# Stepwise mutation of a minibinder against phosphoenolpyruvate–glycerone phosphotransferase

The target is a bacterial phosphoenolpyruvate–glycerone phosphotransferase.

Target sequence: MGGFKNADGKPVLLRMVKEIQDNKAYLGEVDGLIGDGDHGMNMNKGFTVFETRFKDEDISFTDGLDELGMILLNEIGGSMGPIYGTIFMDMAEAGAELEEISLEDFGGMLTAGLDGLCGIVEAKVGDKTLVDTLSPAAKAVGDGAKAGEDFAGTLDKMKEAARAGRDSTKDMTAKYGRSSRLGERSRGVLDAGATSCCIILEAMADGIKEILNG

Starting binder sequence: SIVVLTRAELEASVRRRLRREGVTEDDIDEFIRILKHNIFGDVEDPDDDVEFDDDALTLLIAAFVKHYRKRNGQ

Predicted starting complex, target first:
């Protein structure tokens, strides 16, 4: 049921970096089917800048999210920079004063990131975007917190919700971005942003669980 | 949508959009300097064309204005 120390959270962020780097080619493949194929390369670039800058620096979970968000805003072209930048910076703001991050706090941070994104885009669940992954993931954490469930078990449910959200994009028609020009022809392929969001959320869950167990 | 403007025209458009949002000239200059590769790619000549996604640019400006206002207490 407990939480993790904000000051101990850098390994969570570095796990996110590693998973994005390892999935660079896969994200390029997914994006290339109905987009321009740049998503994997752009995400790898931004997350690698974070790694290079902070690998030897002391930084908390929320300060690291804030820095990562600013890096992605500055370094990633297209829509994904401002999208992920906003999510991470708003998550960081929601948790900035916390010494320890409880399950309820983590759920609040995810909800803040989602709400921040919804303040600058019009995308809803069903529109074939990363919202289709982030929204159900945030709901799963909020529900677990409300029910008084343990942190690690709730993170497993968050990962399941993220995967289901990602997978649901396969049957959707893209409403936004480059793939929207394909209309009905965008169906049958996962959304690249929903896929990268799932990778990030799974890495976050696994990294937090490692701290909780340690 | 995909739009083509010269680098100079695109910069002028971005500056106008940011001024409309109340961003100071110093912060507009910083925005352009920091995000020049995001906005212009590798195009350096002011007379050369830049192909860009205007919807993506709109999101970039919106995200910047949001964080600018937070840092300035608005």
């Amino acid at each position: 049921m407990g939480g993790f120390k904000n000051a101990d959270g850098k390994p969570v962020l570095l796990r996110m970096v590693k998973e994005i780097q390892d999935n660079k080619a896969y994200l390029g493949e997914v994006d290339g089917l109905i987009g321009d194929g740049d998503h994997g390369m752009n995400m790898n670039k931004g997350f690698t800048v974070f790694e290079t800058r902070f690998k030897d620096e002391d930084i908390s979970f929320t300060d690291g999210l804030d820095e990562l968000g600013m890096i992605l805003l500055n370094e990633i072209g297209g829509s994904m920079g401002p999208i992920y930048g906003t999510i991470f910076m708003d998550m960081a703001e929601a948790g900035a004063e916390l010494e320890e991050i409880s399950l309820e706090d983590f759920g609040g941070m995810l909800t803040a990131g989602l709400d921040g994104l919804c303040g600058i885009v019009e995308a809803k669940v069903g529109d074939k975007t990363l919202v289709d992954t982030l929204s159900p993931a945030a709901k799963a954490v909020g529900d677990g917190a409300k029910a008084g469930e343990d942190f690690a078990g709730t993170l497993d449910k968050m990962k399941e919700a993220a995967r289901a959200g990602r997978d649901s994009t396969k049957d959707m028609t893209a409403k936004y971005g480059r793939s929207s020009r394909l209309g009905e022809r965008s169906r049958g392929v996962l959304d690249a942003g929903a896929t990268s969001c799932c990778i990030i959320l799974e890495a976050m869950a696994d990294g937090i669980k490692e701290i909780l167990n340690g | 949508s995909i739009v083509v403007l010269t680098r100079a025209e695109l910069e002028a458009s971005v500056r106008r959009r940011l001024r409309r949002e109340g961003v100071t000239e110093d912060d507009i200059d910083e925005f352009i300097r920091i995000l020049k590769h995001n906005i212009f790619g590798d195009v350096e000549d002011p007379d050369d064309d830049v192909e860009f996604d205007d919807d993506a640019l709109t999101l970039l400006i919106a995200a910047f204005v949001k964080h600018y206002r937070k840092r300035n207490g608005q």

All structures and outcomes described here are computed predictions, and binding has not been measured.

## Step 1. H37N, K66R, H67Q

With H37N, K66R and H67Q, the binder is predicted to bind more tightly than the starting design. On binder helix 3, H67 lies against target T86 and M89, whereas Q67 keeps M89 and trades T86 for a hydrogen bond to target D90. R66 retains the lysine's salt bridge to that aspartate and its contact with target G116.

On helix 2, N37 only brushes the target, and L35 loses target N74. A second polar partner for D90 may explain the gain, although no mutation is tested alone. This design becomes the parent, the best so far and the basis of the next step.

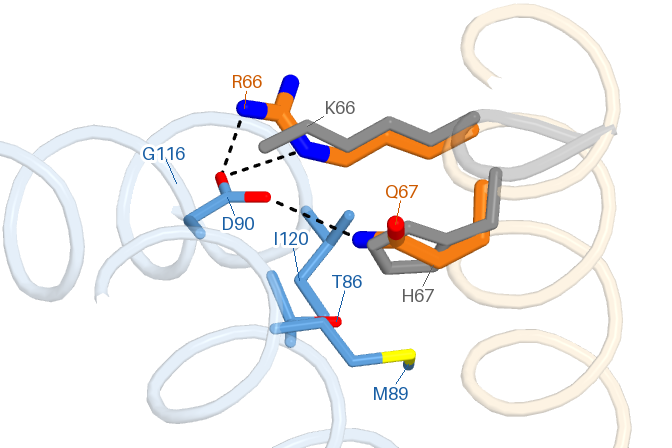
K66R and H67Q near target T86, M89, D90 and G116, with old side chains in gray, new ones in orange and target residues in blue. Each close-up shows one of several predicted models, with close polar atoms joined by dashes; the discussion ignores those that don't recur across predictions.

## Step 2. D55E, L59K, F64Y, R71K

The variant carrying D55E, L59K, F64Y and R71K is predicted to bind far more weakly than the parent. Binder L59, on helix 3, sits against a largely nonpolar patch formed by target S79, P82, I83 and I120. K59 reaches target V121 instead of I120 and brings a charge into this patch, which is probably costly. E55 grazes the target, while Y64 and K71 make no lasting contact. The parent is kept.

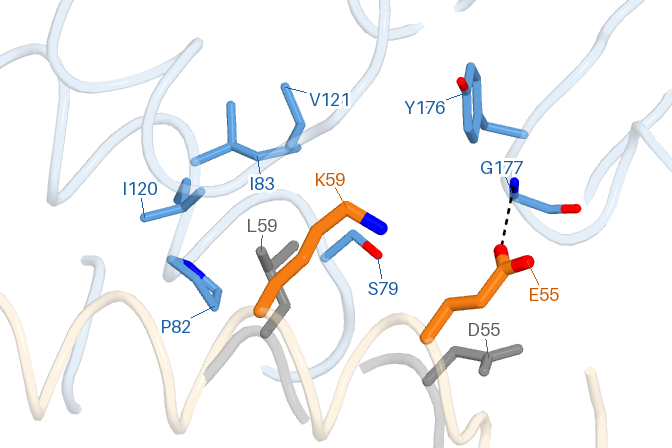
L59K and D55E with target S79, P82, I83, I120, V121 and G177.

## Step 3. S1G, A62I, A63T, K70R

S1G, A62I, A63T and K70R together give a design that is predicted to bind more weakly. I62 still meets target I120, T63 adds target L73 to the alanine's contact with P82, and R70 preserves the salt bridges to target D90 and E93. Elsewhere, binder N38 shifts a hydrogen bond from the backbone of target I76 to G77, and R66 loses target G116. Branched side chains in place of two alanines may alter how helix 3 seats. None of the mutations is carried forward.

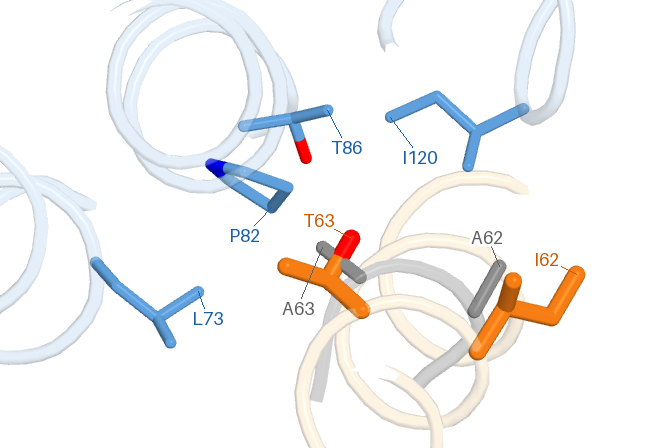
A63T and A62I beside target L73, P82, T86 and I120.

## Step 4. I2F, L59A, A62S, Q67L

After I2F, L59A, A62S and Q67L, the binder is predicted to bind more weakly. A59 reaches only P82 of the target patch that leucine covers. L67 gives up target M89 and the hydrogen bond to D90, touching M70 instead, while S62 stays against target I120.

New contacts do form, including those of F2 with target R178 and R181 and of binder N38 with target G77 and G78. They apparently fail to offset the losses along helix 3, and the parent stands.

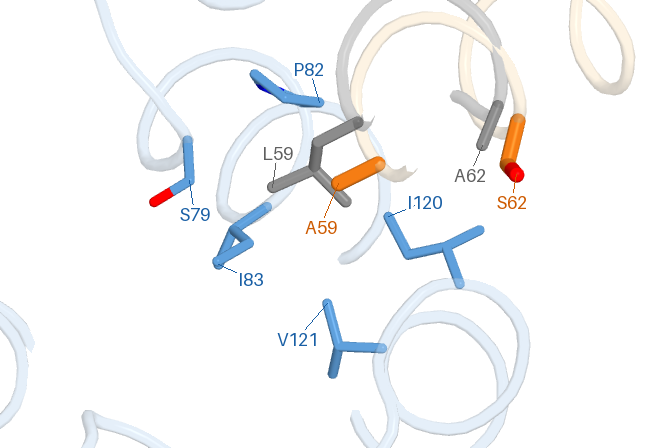
L59A and A62S with target S79, P82, I83, I120 and V121.

## Step 5. L59R, L60V, R66L

The combination of L59R, L60V and R66L is predicted to bind far more weakly. The binder cannot be placed reliably on the target, so its new contacts are unknown. Judging from the parent, R59 would put a charge in the nonpolar patch, V60 would shorten a side chain that spans target L73 and P82, and L66 could not form the salt bridge to target D90. The variant is discarded.

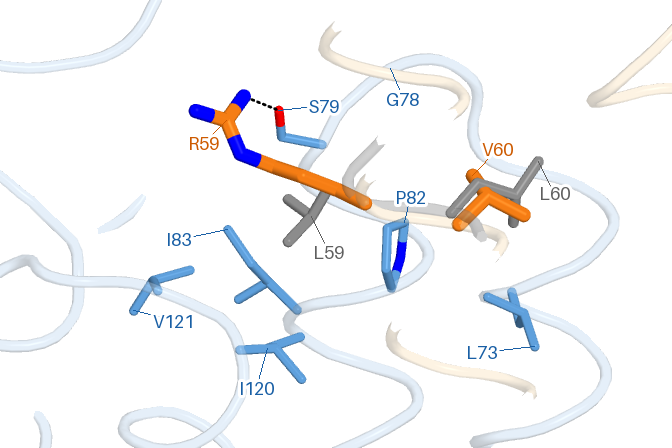
L59R and L60V shown with target L73, S79, P82, I83 and I120.

## Step 6. L59M, L60V

With L59M and L60V, the design is predicted to bind more weakly. M59 keeps target S79, P82 and I83 but exchanges I120 for V121. The shorter V60 holds target P82 and loses L73. Both replacements are nonpolar, which suggests that shape matters here as well as hydrophobicity, though their effects cannot be separated. Both leucines stay in the parent.

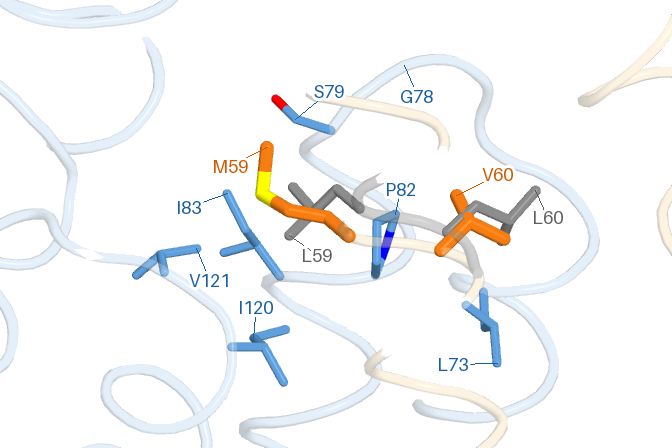
L59M and L60V near target L73, P82, I83, I120 and V121.

## Step 7. A62V, R71N

A62V and R71N leave predicted binding essentially unchanged. V62 touches target I120 just as alanine does, and position 71 has no steady contact before or after. Position 62 thus seems to tolerate a slightly larger nonpolar group without profiting from it. The parent is retained.

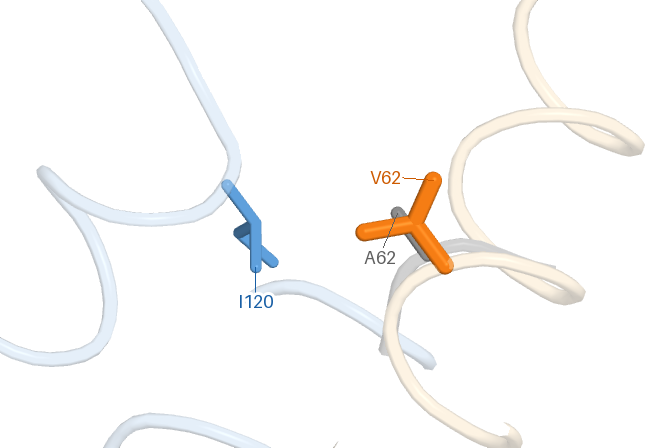
A62V next to target I120.

## Step 8. S1G, R66L, Q67R

A binder bearing S1G, R66L and Q67R is predicted to bind more weakly. L66 lies against target G116 and I120 but forfeits the salt bridge to D90, and R67 keeps target M89 without the hydrogen bond to D90. Binder L59 also loses target I120, while G1 sheds only a marginal contact. The loss of these polar bonds is a plausible cause, and moving the arginine one position along does not restore them. The mutations are dropped.

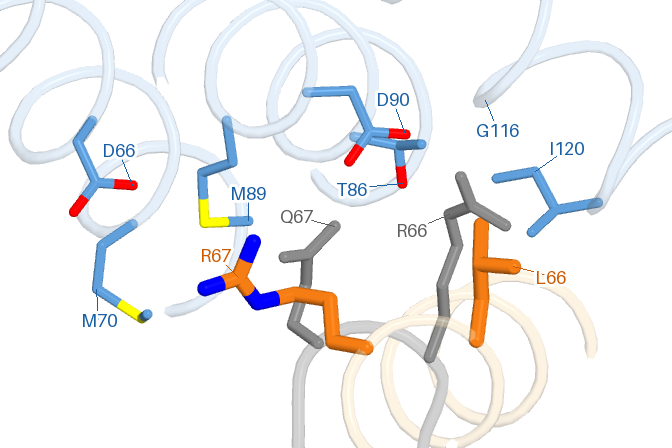
R66L and Q67R with target M89, D90, G116 and I120.

## Step 9. D27A, R33E, A56T, F64Y

D27A, R33E, A56T and F64Y yield a binder that is predicted to bind more tightly. On helix 3, T56 adds target S79 to the alanine's contact with G78. On helix 2, N37 gains a hydrogen bond to the backbone of target N74, and N38 gains one to the backbone of target G78, along with a contact to G77. Binder L60 loses target L73.

Glycines leave a loop's backbone accessible to small polar side chains, so a closer fit there may underlie the gain. A27 and E33 make no steady contact and Y64 only skims target L73, but their contributions cannot be excluded. All four mutations pass into the new parent.

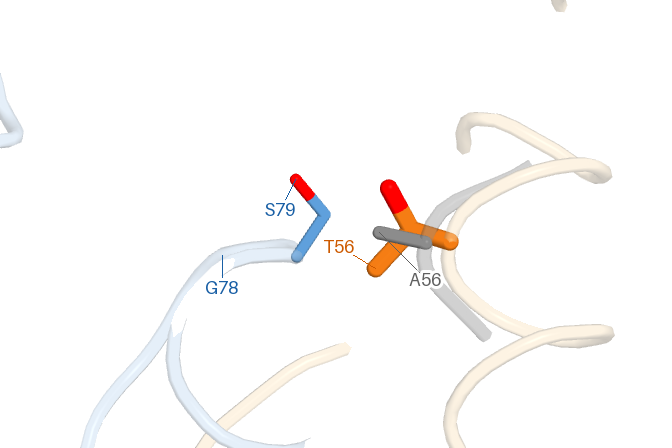
A56T beside target G78 and S79.

## Step 10. T56F, L59H, R66A

Introducing T56F, L59H and R66A produces a variant that is predicted to bind far more weakly. F56 spreads over target G77, G78, S79 and P82, while binder N38 loses its hold on G77 and G78, perhaps displaced by the ring. H59 forms a hydrogen bond to target S79 and reaches V121, but leaves I83 and I120. A66 has no stable contact, so its salt bridge is gone. The new interactions appear to be poor substitutes for the old, and the parent is kept.

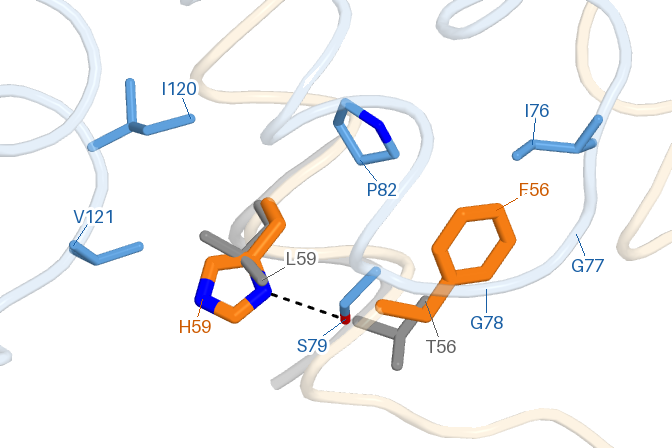
L59H and T56F with target G77, G78, S79, P82, I120 and V121.

## Step 11. T56D, L59E, L60Y, A62L

The design with T56D, L59E, L60Y and A62L is predicted to bind much more weakly. D56 scarcely reaches target S79, and E59 touches only target P82 and V121, placing a carboxylate on nonpolar surface at a likely cost in lost hydration. L62 remains against target I120.

Y60 forms hydrogen bonds to the backbone of target I76 and G78, but binder N38 again loses target G77 and G78, and R66 loses target G116. The added hydrogen bonds do not rescue the variant, which is set aside.

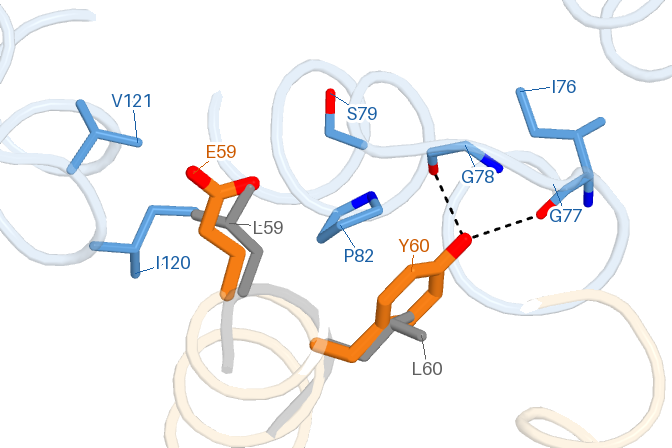
L59E and L60Y near target I76, G78, P82, I120 and V121.

## Step 12. N37H, R66I, Q67D

With N37H, R66I and Q67D, the binder is predicted to bind far more weakly. H37 lacks the asparagine's hydrogen bond to the backbone of target N74 and only grazes N74 and E75. I66 and D67 make marginal contacts, and neither bonds to target D90. Removing a positive charge and adding a negative one near that aspartate may turn attraction into repulsion. The parent is unchanged.

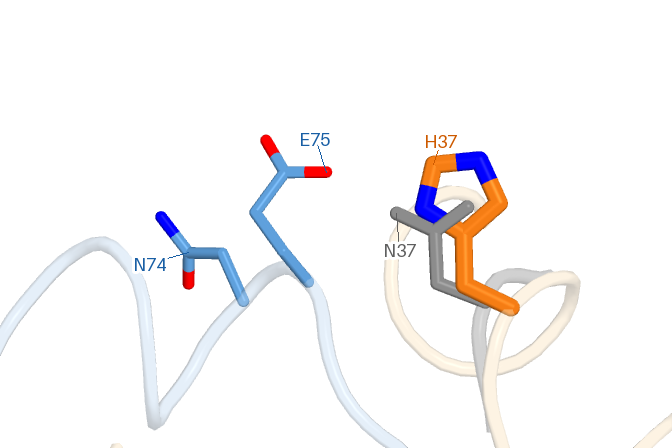
N37H beside target N74 and E75.

## Step 13. N37L, L59F

The N37L and L59F double mutant is predicted to bind much more weakly. L37 is close to asparagine in size but has no side-chain amide, and the hydrogen bond to target N74 disappears. F59 keeps target S79, P82 and I83 while trading I120 for V121, and binder N38 loses target G77 and G78. The missing amide, the bulky ring or both may loosen the fit against the target loop. Neither mutation is kept.

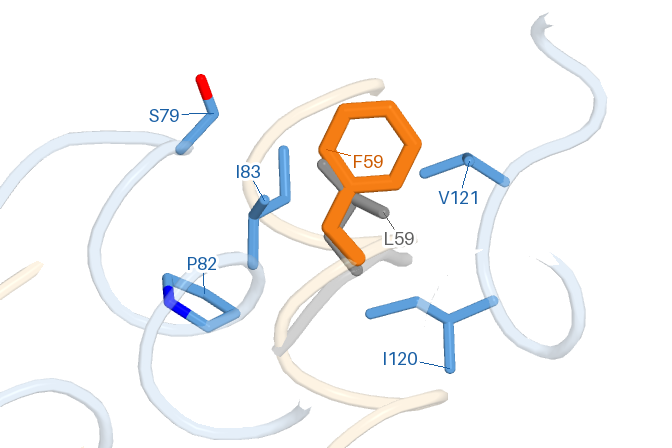
L59F with target S79, P82, I83, I120 and V121.

## Step 14. V14A, T58D

V14A and T58D give a design that is predicted to bind more tightly. Neither position 14, on helix 1, nor position 58, on helix 3, contacts the target steadily before or after mutation, so their contacts do not explain the result. An indirect effect on the binder's fold or charge is possible. This variant becomes the parent.

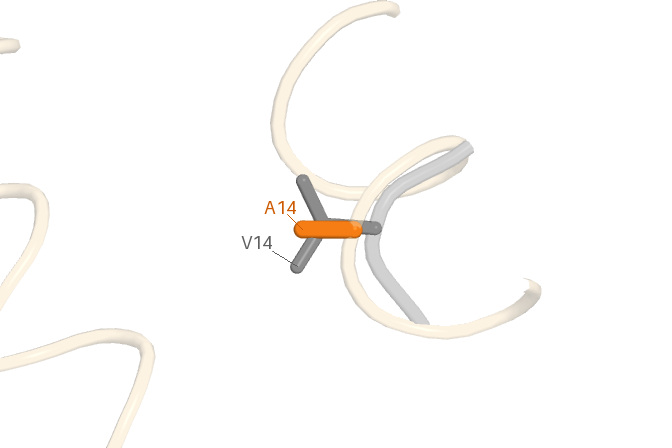
V14A, with no target residue close enough to be drawn.

## Step 15. S1D, N38E, A63W, R66N

Carrying S1D, N38E, A63W and R66N, the binder is predicted to bind far more weakly. No dependable bound structure emerges, so any explanation rests on the parent. E38 replaces an asparagine that bonds to the target loop's backbone, W63 puts a large ring where a methyl group meets target P82, and N66 removes a charge paired with target D90. Any of these could disrupt the interface, and the parent is retained.

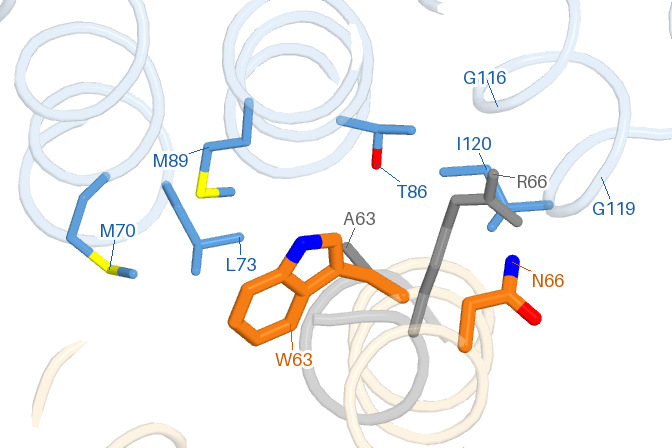
A63W and R66N shown with target L73, T86, M89, G116 and I120.

## Final design

The best design overall comes from step 14 and is predicted to bind far more tightly than the starting binder, with a confidently modelled interface. It carries V14A, D27A, R33E, H37N, A56T, T58D, F64Y, K66R and H67Q.

Final binder sequence: SIVVLTRAELEASARRRLRREGVTEDAIDEFIEILKNNIFGDVEDPDDDVEFDDDTLDLLIAAYVRQYRKRNGQ

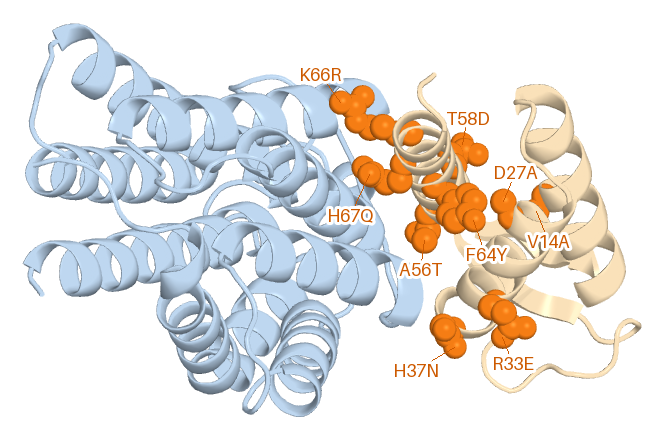
The final complex, with the target in pale blue, the binder in pale orange and side chains that differ from the start as orange spheres.

## What the target wants from a binder

Because every step combines mutations, preferences at single positions are inferences. At the nonpolar center, the predictions favor leucine at binder position 59, spanning target S79, P82, I83 and I120. Every variant that replaces it, whether with a charged, smaller, aromatic or more flexible residue, is predicted to bind more weakly. Binder L60 and the small A63 flank it against target P82, while position 62 accepts alanine or valine against target I120.

Opposite the target's acidic residues, the predictions favor positive charges and a hydrogen-bond donor. Binder R66 and K70 form salt bridges to target D90, K70 also pairs with target E93, and Q67 bonds to D90 while resting on target M89.

Along target N74 to S79, they favor compact, neutral polar side chains. In the final complex, binder N37 and N38 bond to the target backbone, T56 bonds to target S79, and the nonpolar I34 adds a contact with target N74.

The predictions disfavor charge in the nonpolar patch, bulky rings at binder positions 56, 59, 60 and 63, replacement of the asparagines at 37 and 38, and loss of the positive charge at 66.